The target is the bacterial formate hydrogenlyase regulatory protein HycA.

Target sequence: MAVPEIIPIGYEPDYHTDTIGHWEGGQFLGSVVAAFPEGYTHTDDWPAHKRWYAVLHTFDTAGHHLNSRIERTGTDDNHRTAVDAAQERLKQWLDTLPGHRFDDIAIRPFRHEADDVLFGLVIETFEGTEHVELYPNNLGFYEPWDGLYDT

Starting binder sequence: SPRMRFFLMDPDGIIEELTLEELLEKIEEMKETSTVTIYEDENGNIIIRAKDKKKRIIRRYVLYILVD

Backbone model:
């Protein structure tokens, strides 16, 4: 089956989609996620290059991307501090969304480049078959498009 | 002469350095339960994709190569 125009993403409070849902303006997808920058060449100093981000994407009720807030909070050199800071920042941003609640969402693919990192929900082709990947979270969405994902 | 060193990031984001022999052994172990393919993603990363032959489970690993 072809990739649908709107991609369901399931709310899973104990897994990788624990900060998604709806607010008065539409939908949101939040995460605390690590990424290496584009063009990164691996080194022994890799912990200094594995960056942590607070991420909040917002969408209208039809799932069109409206805005992204992205903040780098550190690297794996200070893993705990970087993650804690990202979690606090994401909480602060969520508190700005009137009426937000956590539940399943349905959004359209989108791309947002920031800080030399790809963020977004991107259609990819693998051996002639399309699927959808959430970057940089590395969550893969496939048939039957039920909001479940693989890591 | 230059030497290649391999670092494998698992689905939980944990990175482990492997020799080529250890990497190939790990791939052969994956093949016991999964169909394994290697491709480049939208970010230019080398992905090792293991699709379980029986269950609806896909695991992706990122391979980083360091040339000394």
């Amino acid at each position: 089956m072809a990739v649908p125009e709107i991609i369901p993403i399931g709310y899973e409070p104990d897994y990788h989609t624990d900060t998604i849902g709806h607010w008065e303006g539409g939908q949101f997808l939040g995460s605390v996620v690590a990424a290496f920058p584009e063009g990164y060449t691996h080194t022994d100093d890799w912990p200094a290059h594995k960056r942590w981000y607070a991420v909040l994407h917002t969408f209208d009720t039809a799932g069109h991307h409206l805005n992204s807030r992205i903040e780098r909070t550190g690297t794996d050199d200070n893993h705990r501090t970087a993650v804690d800071a990202a979690q606090e920042r994401l909480k602060q941003w969520l508190d700005t969304l009137p009426g937000h609640r956590f539940d399943d969402i349905a959004i359209r693919p989108f791309r947002h480049e920031a800080d030399d990192v790809l963020f977004g929900l991107v259609i990819e082709t693998f051996e002639g078959t399309e699927h959808v990947e959430l970057y940089p979270n590395n969550l893969g969405f496939y048939e039957p498009w039920d909001g479940l994902y693989d890591t | 002469s230059p030497r290649m060193r391999f670092f494998l990031m698992d689905p939980d984001g944990i990175i482990e350095e492997l020799t080529l022999e250890e990497l190939l052994e790990k791939i052969e172990e994956m093949k016991e339960t999964s169909t394994v393919t290697i491709y480049e993603d939208e970010n230019g990363n080398i992905i090792i994709r293991a699709k379980d032959k029986k269950k609806r489970i896909i695991r992706r690993y990122v391979l980083y190569i360091l040339v000394d």

Every structure and outcome here is computed, so the verdicts reflect predicted interfaces and not measured affinities.

The first round makes the changes Phe7Tyr and Arg49Ile in the binder, and the result scores far below the starting design, which remains the parent. In that design, Phe7 on the first strand rests against the target's His42, and Arg49 on the fourth lies against the target's Phe126. Tyrosine adds a hydroxyl that may be hard to accommodate, while isoleucine replaces a long, flexible chain with a short, branched one. The variant cannot be placed with confidence, and either change could be responsible.

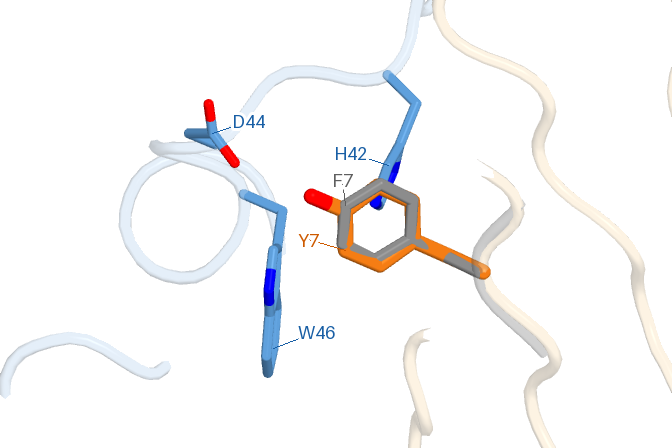
Phe7Tyr is shown with the variant laid onto the earlier pose, the old side chain in gray, the new one in orange, and the target's His42, Asp44 and Trp46 in blue. Only one of the repeated predictions is pictured each time, with dashes for its possible hydrogen bonds; a bond that most other predictions lack is treated as absent in the text.

The next round pairs Ile58Val with Tyr64Met on the fifth strand. By the model, this design is less likely to bind, and it is set aside. The parent's Ile58 packs against the target's Asp150 and shares a backbone hydrogen bond with it, while Tyr64 sits among the target's Phe36, Tyr40 and His42. No reliable pose emerges, but a shorter side chain at 58 and a missing ring at 64 could each reduce packing.

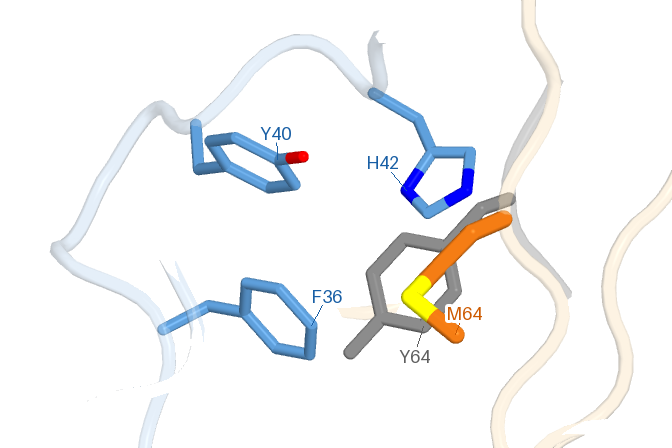
Tyr64Met is shown beside the target's Phe36, Tyr40 and His42.

Round three combines Arg56Gly and Ile57Asn, which together are predicted to stabilize the complex, giving a new parent. Arg56, in a binder loop, had formed a salt bridge with the target's Asp146, hydrogen-bonded to the backbone of its Glu143 and touched its Pro144. Glycine keeps none of this, and position 57 only grazes the target's Asp150 before and after. Elsewhere, the binder's Asn43 comes to rest on the target's Tyr135, and its Asp68 approaches the like-charged Asp44 of the target. These contacts do not readily explain the gain, though glycine may let the loop turn more easily.

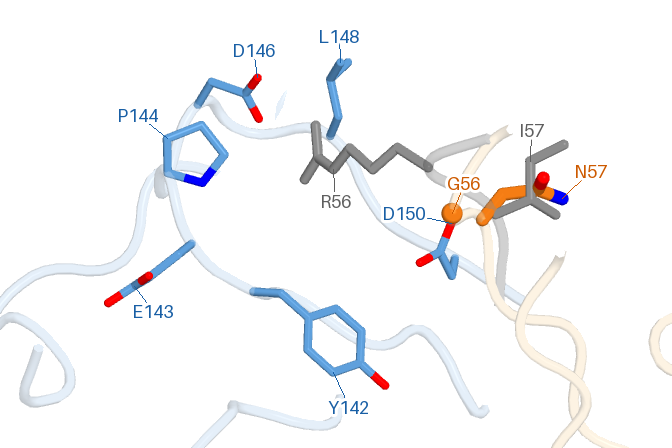
Arg56Gly and Ile57Asn are shown near the target's Glu143, Pro144, Asp146 and Asp150.

Asn43Lys with Ile58Met is predicted to be very damaging, and the parent stays. In its loop, Lys43 leans on the target's Tyr135 as asparagine did. Ile58 had packed against the target's Tyr142 and Asp150, with a backbone hydrogen bond to the latter, but methionine keeps only the Asp150 packing. The binder's Glu42 also loses its backbone hydrogen bond with the target's Glu124 and its packing on Tyr135. A flexible methionine may seat the strand less well than isoleucine, although the two changes are not separated here.

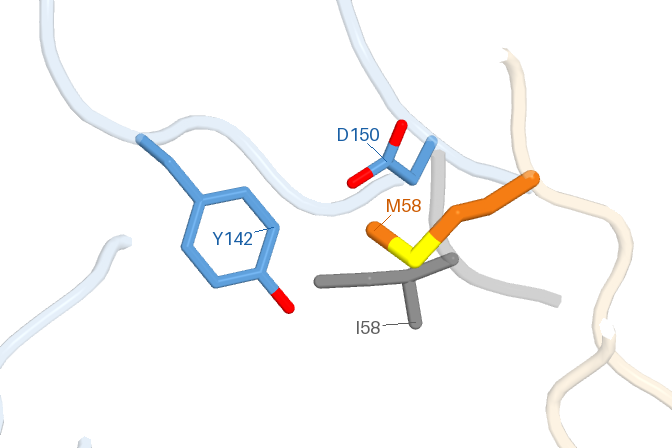
Ile58Met is shown with the target's Tyr142 and Asp150.

With Pro11His and Tyr39Ser, the design scores far below the parent and is dropped. Pro11, in the loop after the first strand, touches the target's last residue, Thr151. Tyr39, on the third strand, lies against the target's Phe126. Histidine gives up proline's backbone rigidity and serine gives up an aromatic face, so both are plausible causes, and the pose is too uncertain to distinguish them.

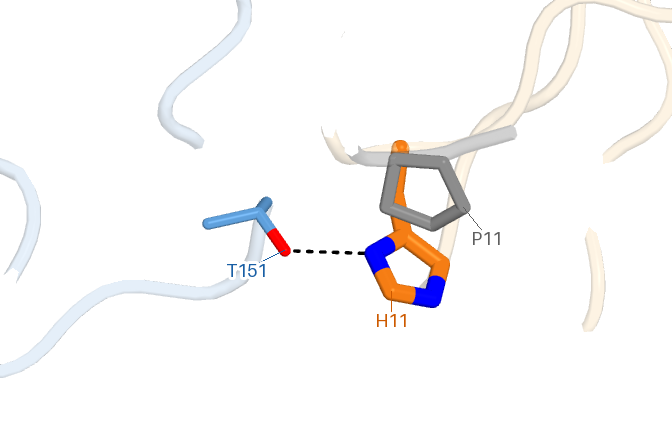
Pro11His is shown next to the target's Thr151.

Round six brings Asn43Lys, Asp52Asn, Arg59Phe and Arg60Lys. The model finds this design more likely to bind, and all four changes pass into the new parent. Lys60, on the fifth strand, preserves arginine's salt bridge with the target's Glu133 but gives up hydrogen bonds to its Asn138, Tyr142, Asp150 and Thr151. Lys43 now only brushes the target's Tyr135, position 52 still has no steady partner, and position 59 remains at the fringe of the target's Thr151. The binder's Glu42 also loses contacts, including a salt bridge with the target's Arg111.

With so much lost, the contacts do not account for the gain, and no single change can take the credit. Asn43Lys is at least compatible with improvement, which shifts suspicion for round four toward Ile58Met.

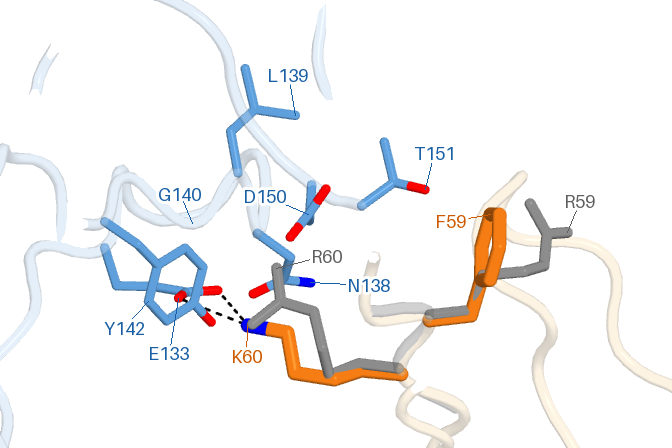
Arg60Lys and Arg59Phe are shown with the target's Glu133, Asn138, Tyr142, Asp150 and Thr151.

Ile15Val and Tyr64Val together are predicted to destabilize the complex severely, so neither is kept. Ile15, on the second strand, packs against the target's Phe36 and Trp46, and Tyr64 also meets Phe36, along with Tyr40 and His42. Both changes therefore withdraw bulk from the same aromatic patch. Poorer filling is a reasonable inference, though there is no dependable pose to confirm it.

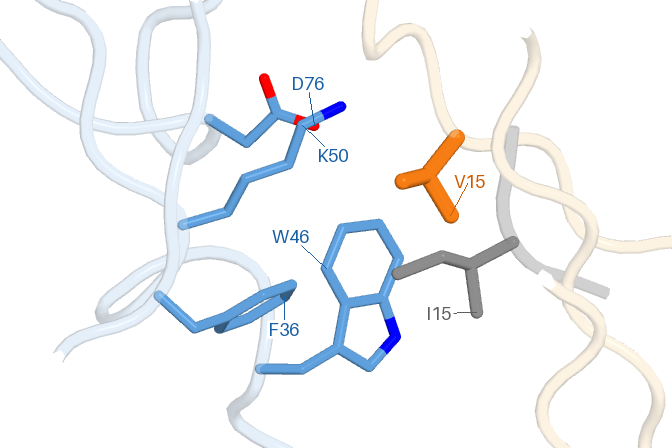
Ile15Val is shown near the target's Phe36, Trp46 and Lys50.

Next come Pro11Ser and Lys60Asn, which leave the design much less likely to bind, by the model. The parent is unchanged. Serine removes the ring that touched the target's Thr151, and neutral asparagine cannot replace lysine's salt bridge with the target's Glu133. The variant has no convincing placement, and a looser loop or the missing charge could each be the reason.

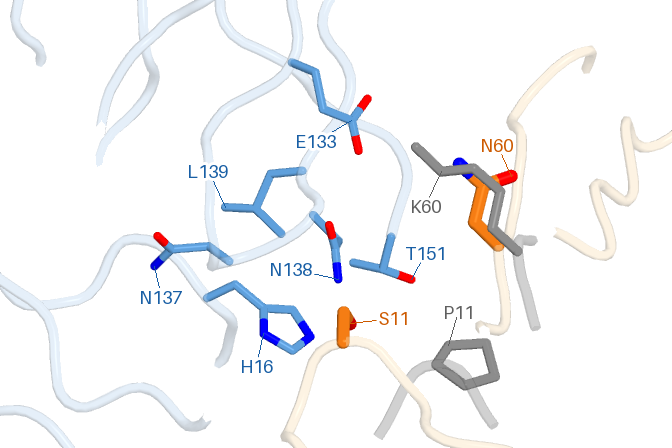
Pro11Ser and Lys60Asn are shown with the target's Glu133, Asn138 and Thr151.

Round nine introduces Phe7Leu, Met9Ala, Gly13Tyr and Asn57Pro; the combination scores below the parent and is discarded. Leu7 retains phenylalanine's contacts with the target's His42 and Trp46. Tyr13, on the second strand, keeps glycine's backbone hydrogen bond with the target's Lys50 and adds packing on its Val33, Ala34 and Trp52. Ala9 and Pro57 lose faint contacts with the target's Phe36 and Asp150, respectively.

The pose also shifts. Among other rearrangements, the binder's Ile15 gains the target's Lys50, while its Thr37 leaves the target's Phe126 and its Ile58 loses both the Tyr142 packing and the Asp150 hydrogen bond. Proline lacks a backbone NH and may distort the fifth strand, offsetting whatever the new tyrosine offers.

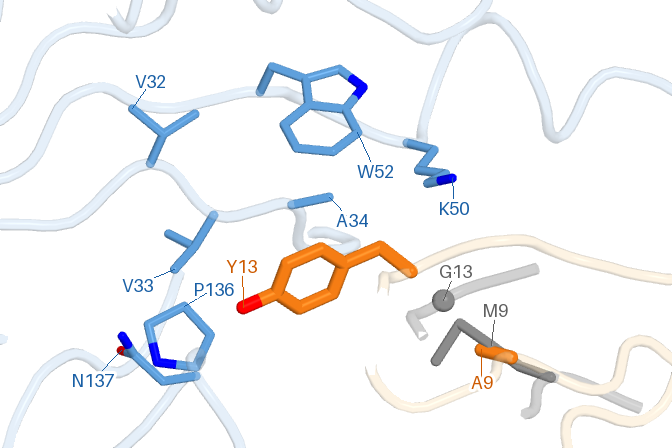
Gly13Tyr and Met9Ala are shown with the target's Val33, Ala34, Lys50 and Trp52.

The pair Lys60Leu and Tyr64Ile is predicted to be highly damaging and goes no further. Leucine offers no charge to the target's Glu133, and isoleucine offers no ring to its Phe36, Tyr40 and His42. The model finds no trustworthy arrangement, which suggests that plain hydrocarbon is a poor substitute at one or both of these fifth-strand positions.

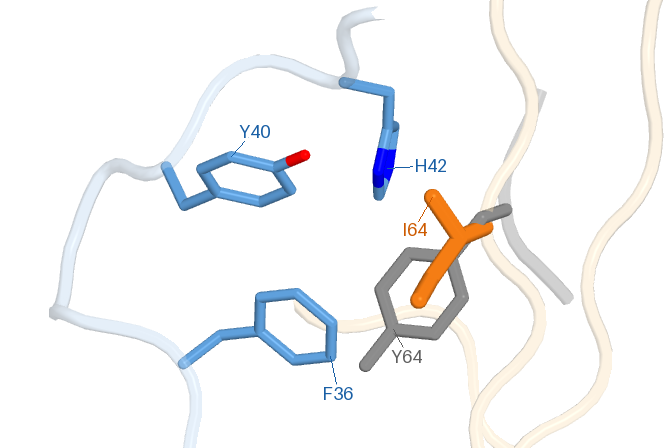
Tyr64Ile is shown against the target's Phe36, Tyr40 and His42.

Round eleven tests Pro2Ile with Ile15Val, and by the model binding becomes less likely, so the parent holds. Position 2, near the binder's N-terminus, has no steady target contact with either residue. Val15 still reaches the target's Trp46 but no longer its Phe36. Isoleucine's extra carbon appears to bridge the two rings, making Ile15Val the likelier cause, although an indirect effect of Pro2Ile cannot be excluded.

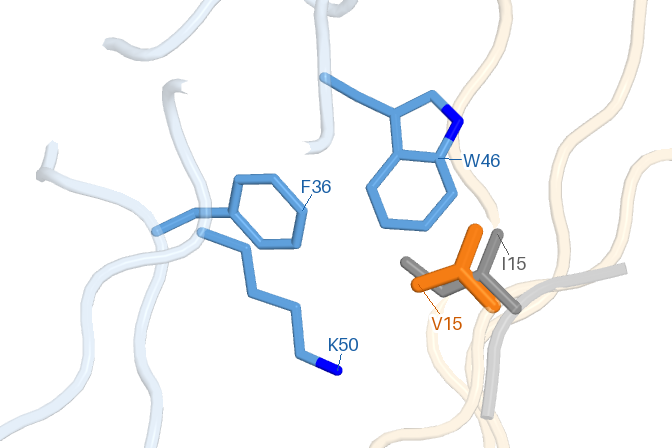
Ile15Val is shown with the target's Phe36, Trp46 and Lys50.

A design carrying Arg5Met, Pro11Lys, Phe59Leu and Tyr64Trp scores far below the parent and is not retained. Methionine cannot make the salt bridge that Arg5, on the first strand, forms with the target's Asp44. Pro11 had packed on the target's Thr151, which Phe59 only skimmed. Tryptophan keeps position 64 aromatic but may be too large beside the target's Phe36, Tyr40 and His42. With an unresolved pose and several changes, the cause stays open.

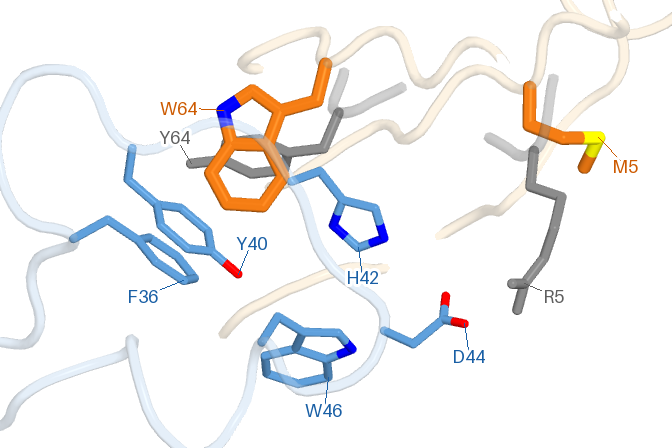
Tyr64Trp and Arg5Met are shown with the target's Phe36, Tyr40, His42 and Asp44.

Phe7Lys, Ile15Leu, Tyr39Ala and Tyr64Phe follow, and the predicted effect is a strong destabilization that leaves the parent in place. Lysine puts a charge where Phe7 lay against the target's His42 and Trp46, and alanine removes the ring that met its Phe126. Leucine alters the branching beside the target's Phe36 and Trp46, while Phe64 merely lacks tyrosine's hydroxyl. No pose is well supported, and the two drastic changes make it impossible to judge the two conservative ones.

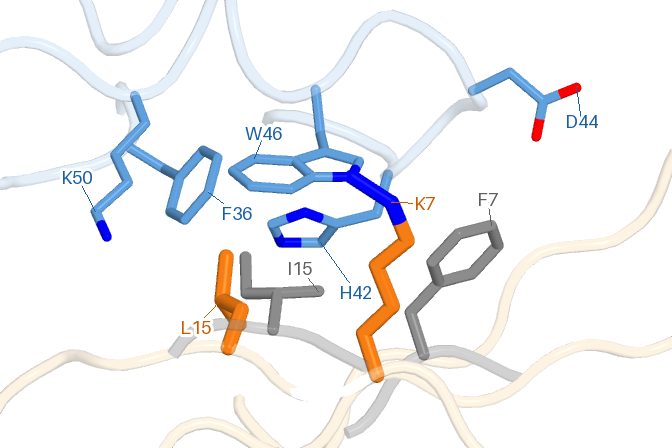
Ile15Leu and Phe7Lys are shown near the target's Phe36, His42 and Trp46.

In round fourteen, Ile58Leu and Lys60Asn make the design far less likely to bind, by the model, and both are rejected. Asparagine again removes the charge that paired with the target's Glu133. Leucine matches isoleucine in size but branches farther from the backbone, which may suit both the strand and the packing on the target's Tyr142 and Asp150 less well. The placement is too doubtful to check either idea.

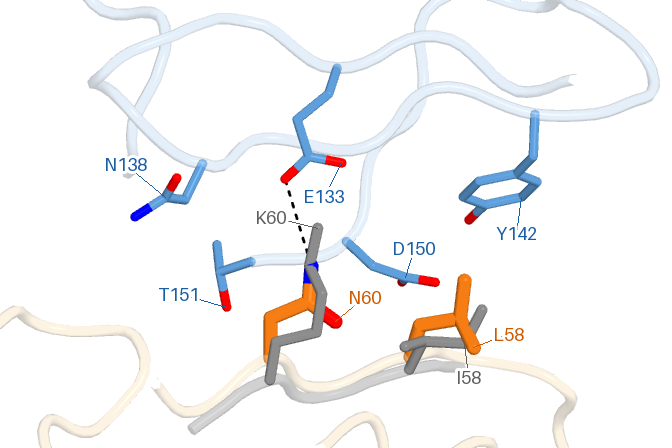
Ile58Leu and Lys60Asn are shown with the target's Glu133, Tyr142 and Asp150.

The changes Arg49Gln, Ile58Asp, Phe59Val and Ile65Val score far below the parent as a group, and none carries forward. Gln49 leaves the target's Phe126 and only grazes its Tyr142 and Asp150. Asp58 has a backbone hydrogen bond with the target's Thr151, but it loses the Tyr142 packing and sets a negative charge against Asp150. Positions 59 and 65 remain marginal, near the target's Thr151 and His42, respectively. Charge repulsion and lost aromatic contacts are the most plausible explanations.

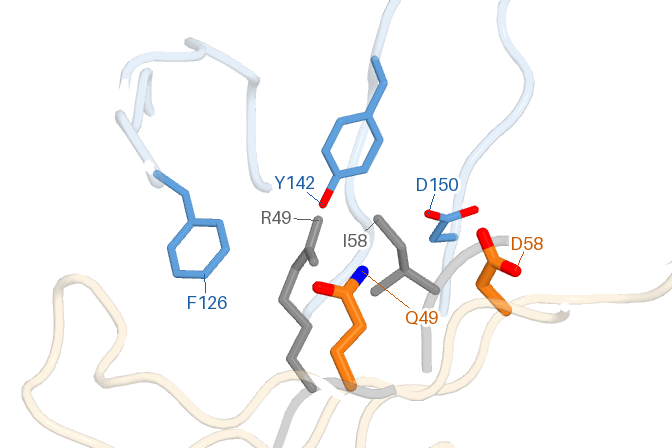
Ile58Asp and Arg49Gln are shown with the target's Phe126, Tyr142 and Asp150.

For Arg5Asn with Lys60Thr, the prediction is severe damage, and the parent stands. Each change replaces a long, positive side chain with a short, neutral one, removing the partners of the target's Asp44 and Glu133. The model cannot settle on a pose, consistent with at least one of these salt bridges helping to position the binder.

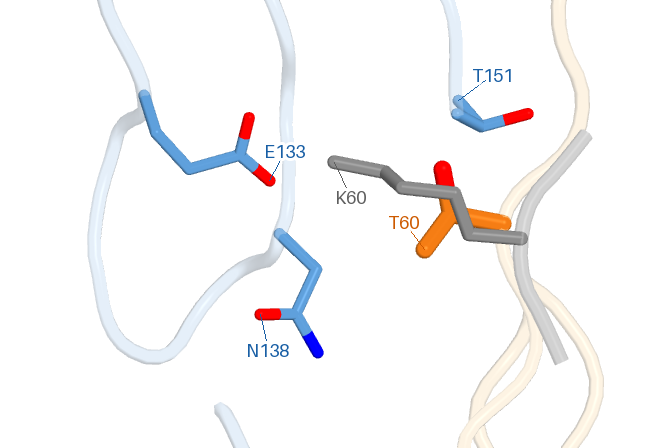
Lys60Thr is shown near the target's Glu133, Asn138 and Thr151.

Round seventeen makes the single change Asn57Val, which is predicted to be advantageous and becomes the parent. Asparagine scarcely touched the target's Asp150, whereas valine packs against its Tyr149. The pose shifts as well. The binder's Met9 now packs on the target's Phe36, its Asp12 hydrogen-bonds to the target's His16, and its Ile15 adds the target's Lys50. In exchange, the binder's Pro11 lets go of Thr151 and its Ile58 of Asp150.

Valine favors strand geometry more than asparagine or proline does, and may help the fifth strand lie along the target. Yet the original isoleucine shares that preference and made little contact, so the benefit probably depends on size or on the earlier changes too.

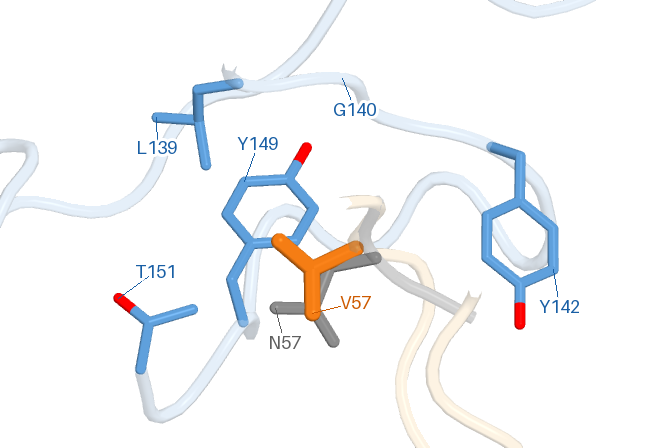
Asn57Val is shown with the old binder laid onto the new pose, near the target's Gly140, Tyr142 and Tyr149.

This last parent is the best design overall. It scores far above the start, has a confidently predicted interface, and differs from the starting sequence by Asn43Lys, Asp52Asn, Arg56Gly, Ile57Val, Arg59Phe and Arg60Lys.

Final binder sequence: SPRMRFFLMDPDGIIEELTLEELLEKIEEMKETSTVTIYEDEKGNIIIRAKNKKKGVIFKYVLYILVD

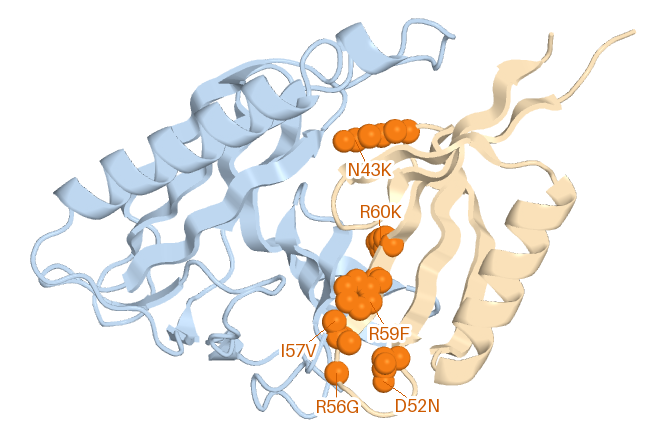
The whole final complex is shown with the target in pale blue, the binder in pale orange, and side chains that differ from the start as orange spheres.

Against HycA, the predictions favor a binder that runs a strand along the target's Asn138 to Tyr142. In the final model, the binder's Gly56, Ile58 and Lys60 form backbone-to-backbone hydrogen bonds with the target's Tyr142, Gly140 and Asn138, respectively. The favored side chains are a compact valine at 57 against the target's Tyr149, isoleucine at 58 against its His131 and Tyr142, and phenylalanine at 59 against its His16, Leu139 and Thr151.

The predictions also favor covering the target's aromatic patch of Phe36, Tyr40, His42 and Trp46 with the binder's Phe7, Met9, Ile15 and Tyr64, and meeting the target's Phe126 with the binder's Thr37, Tyr39 and Arg49. Long, positive side chains suit the acidic sites: the binder's Lys60 pairs with the target's Glu124 and Glu133, its Arg5 with Asp44, and its Lys43 with Glu38.

The predictions weigh against neutral residues at binder positions 5 and 60, a shorter side chain at 15, an acid at 58, and replacing Pro11, Tyr39, Arg49, Ile58 or Tyr64 with the residues tried. These warnings all come from combined changes, so they mark positions to treat carefully, and only Asn57Val has a predicted effect established on its own.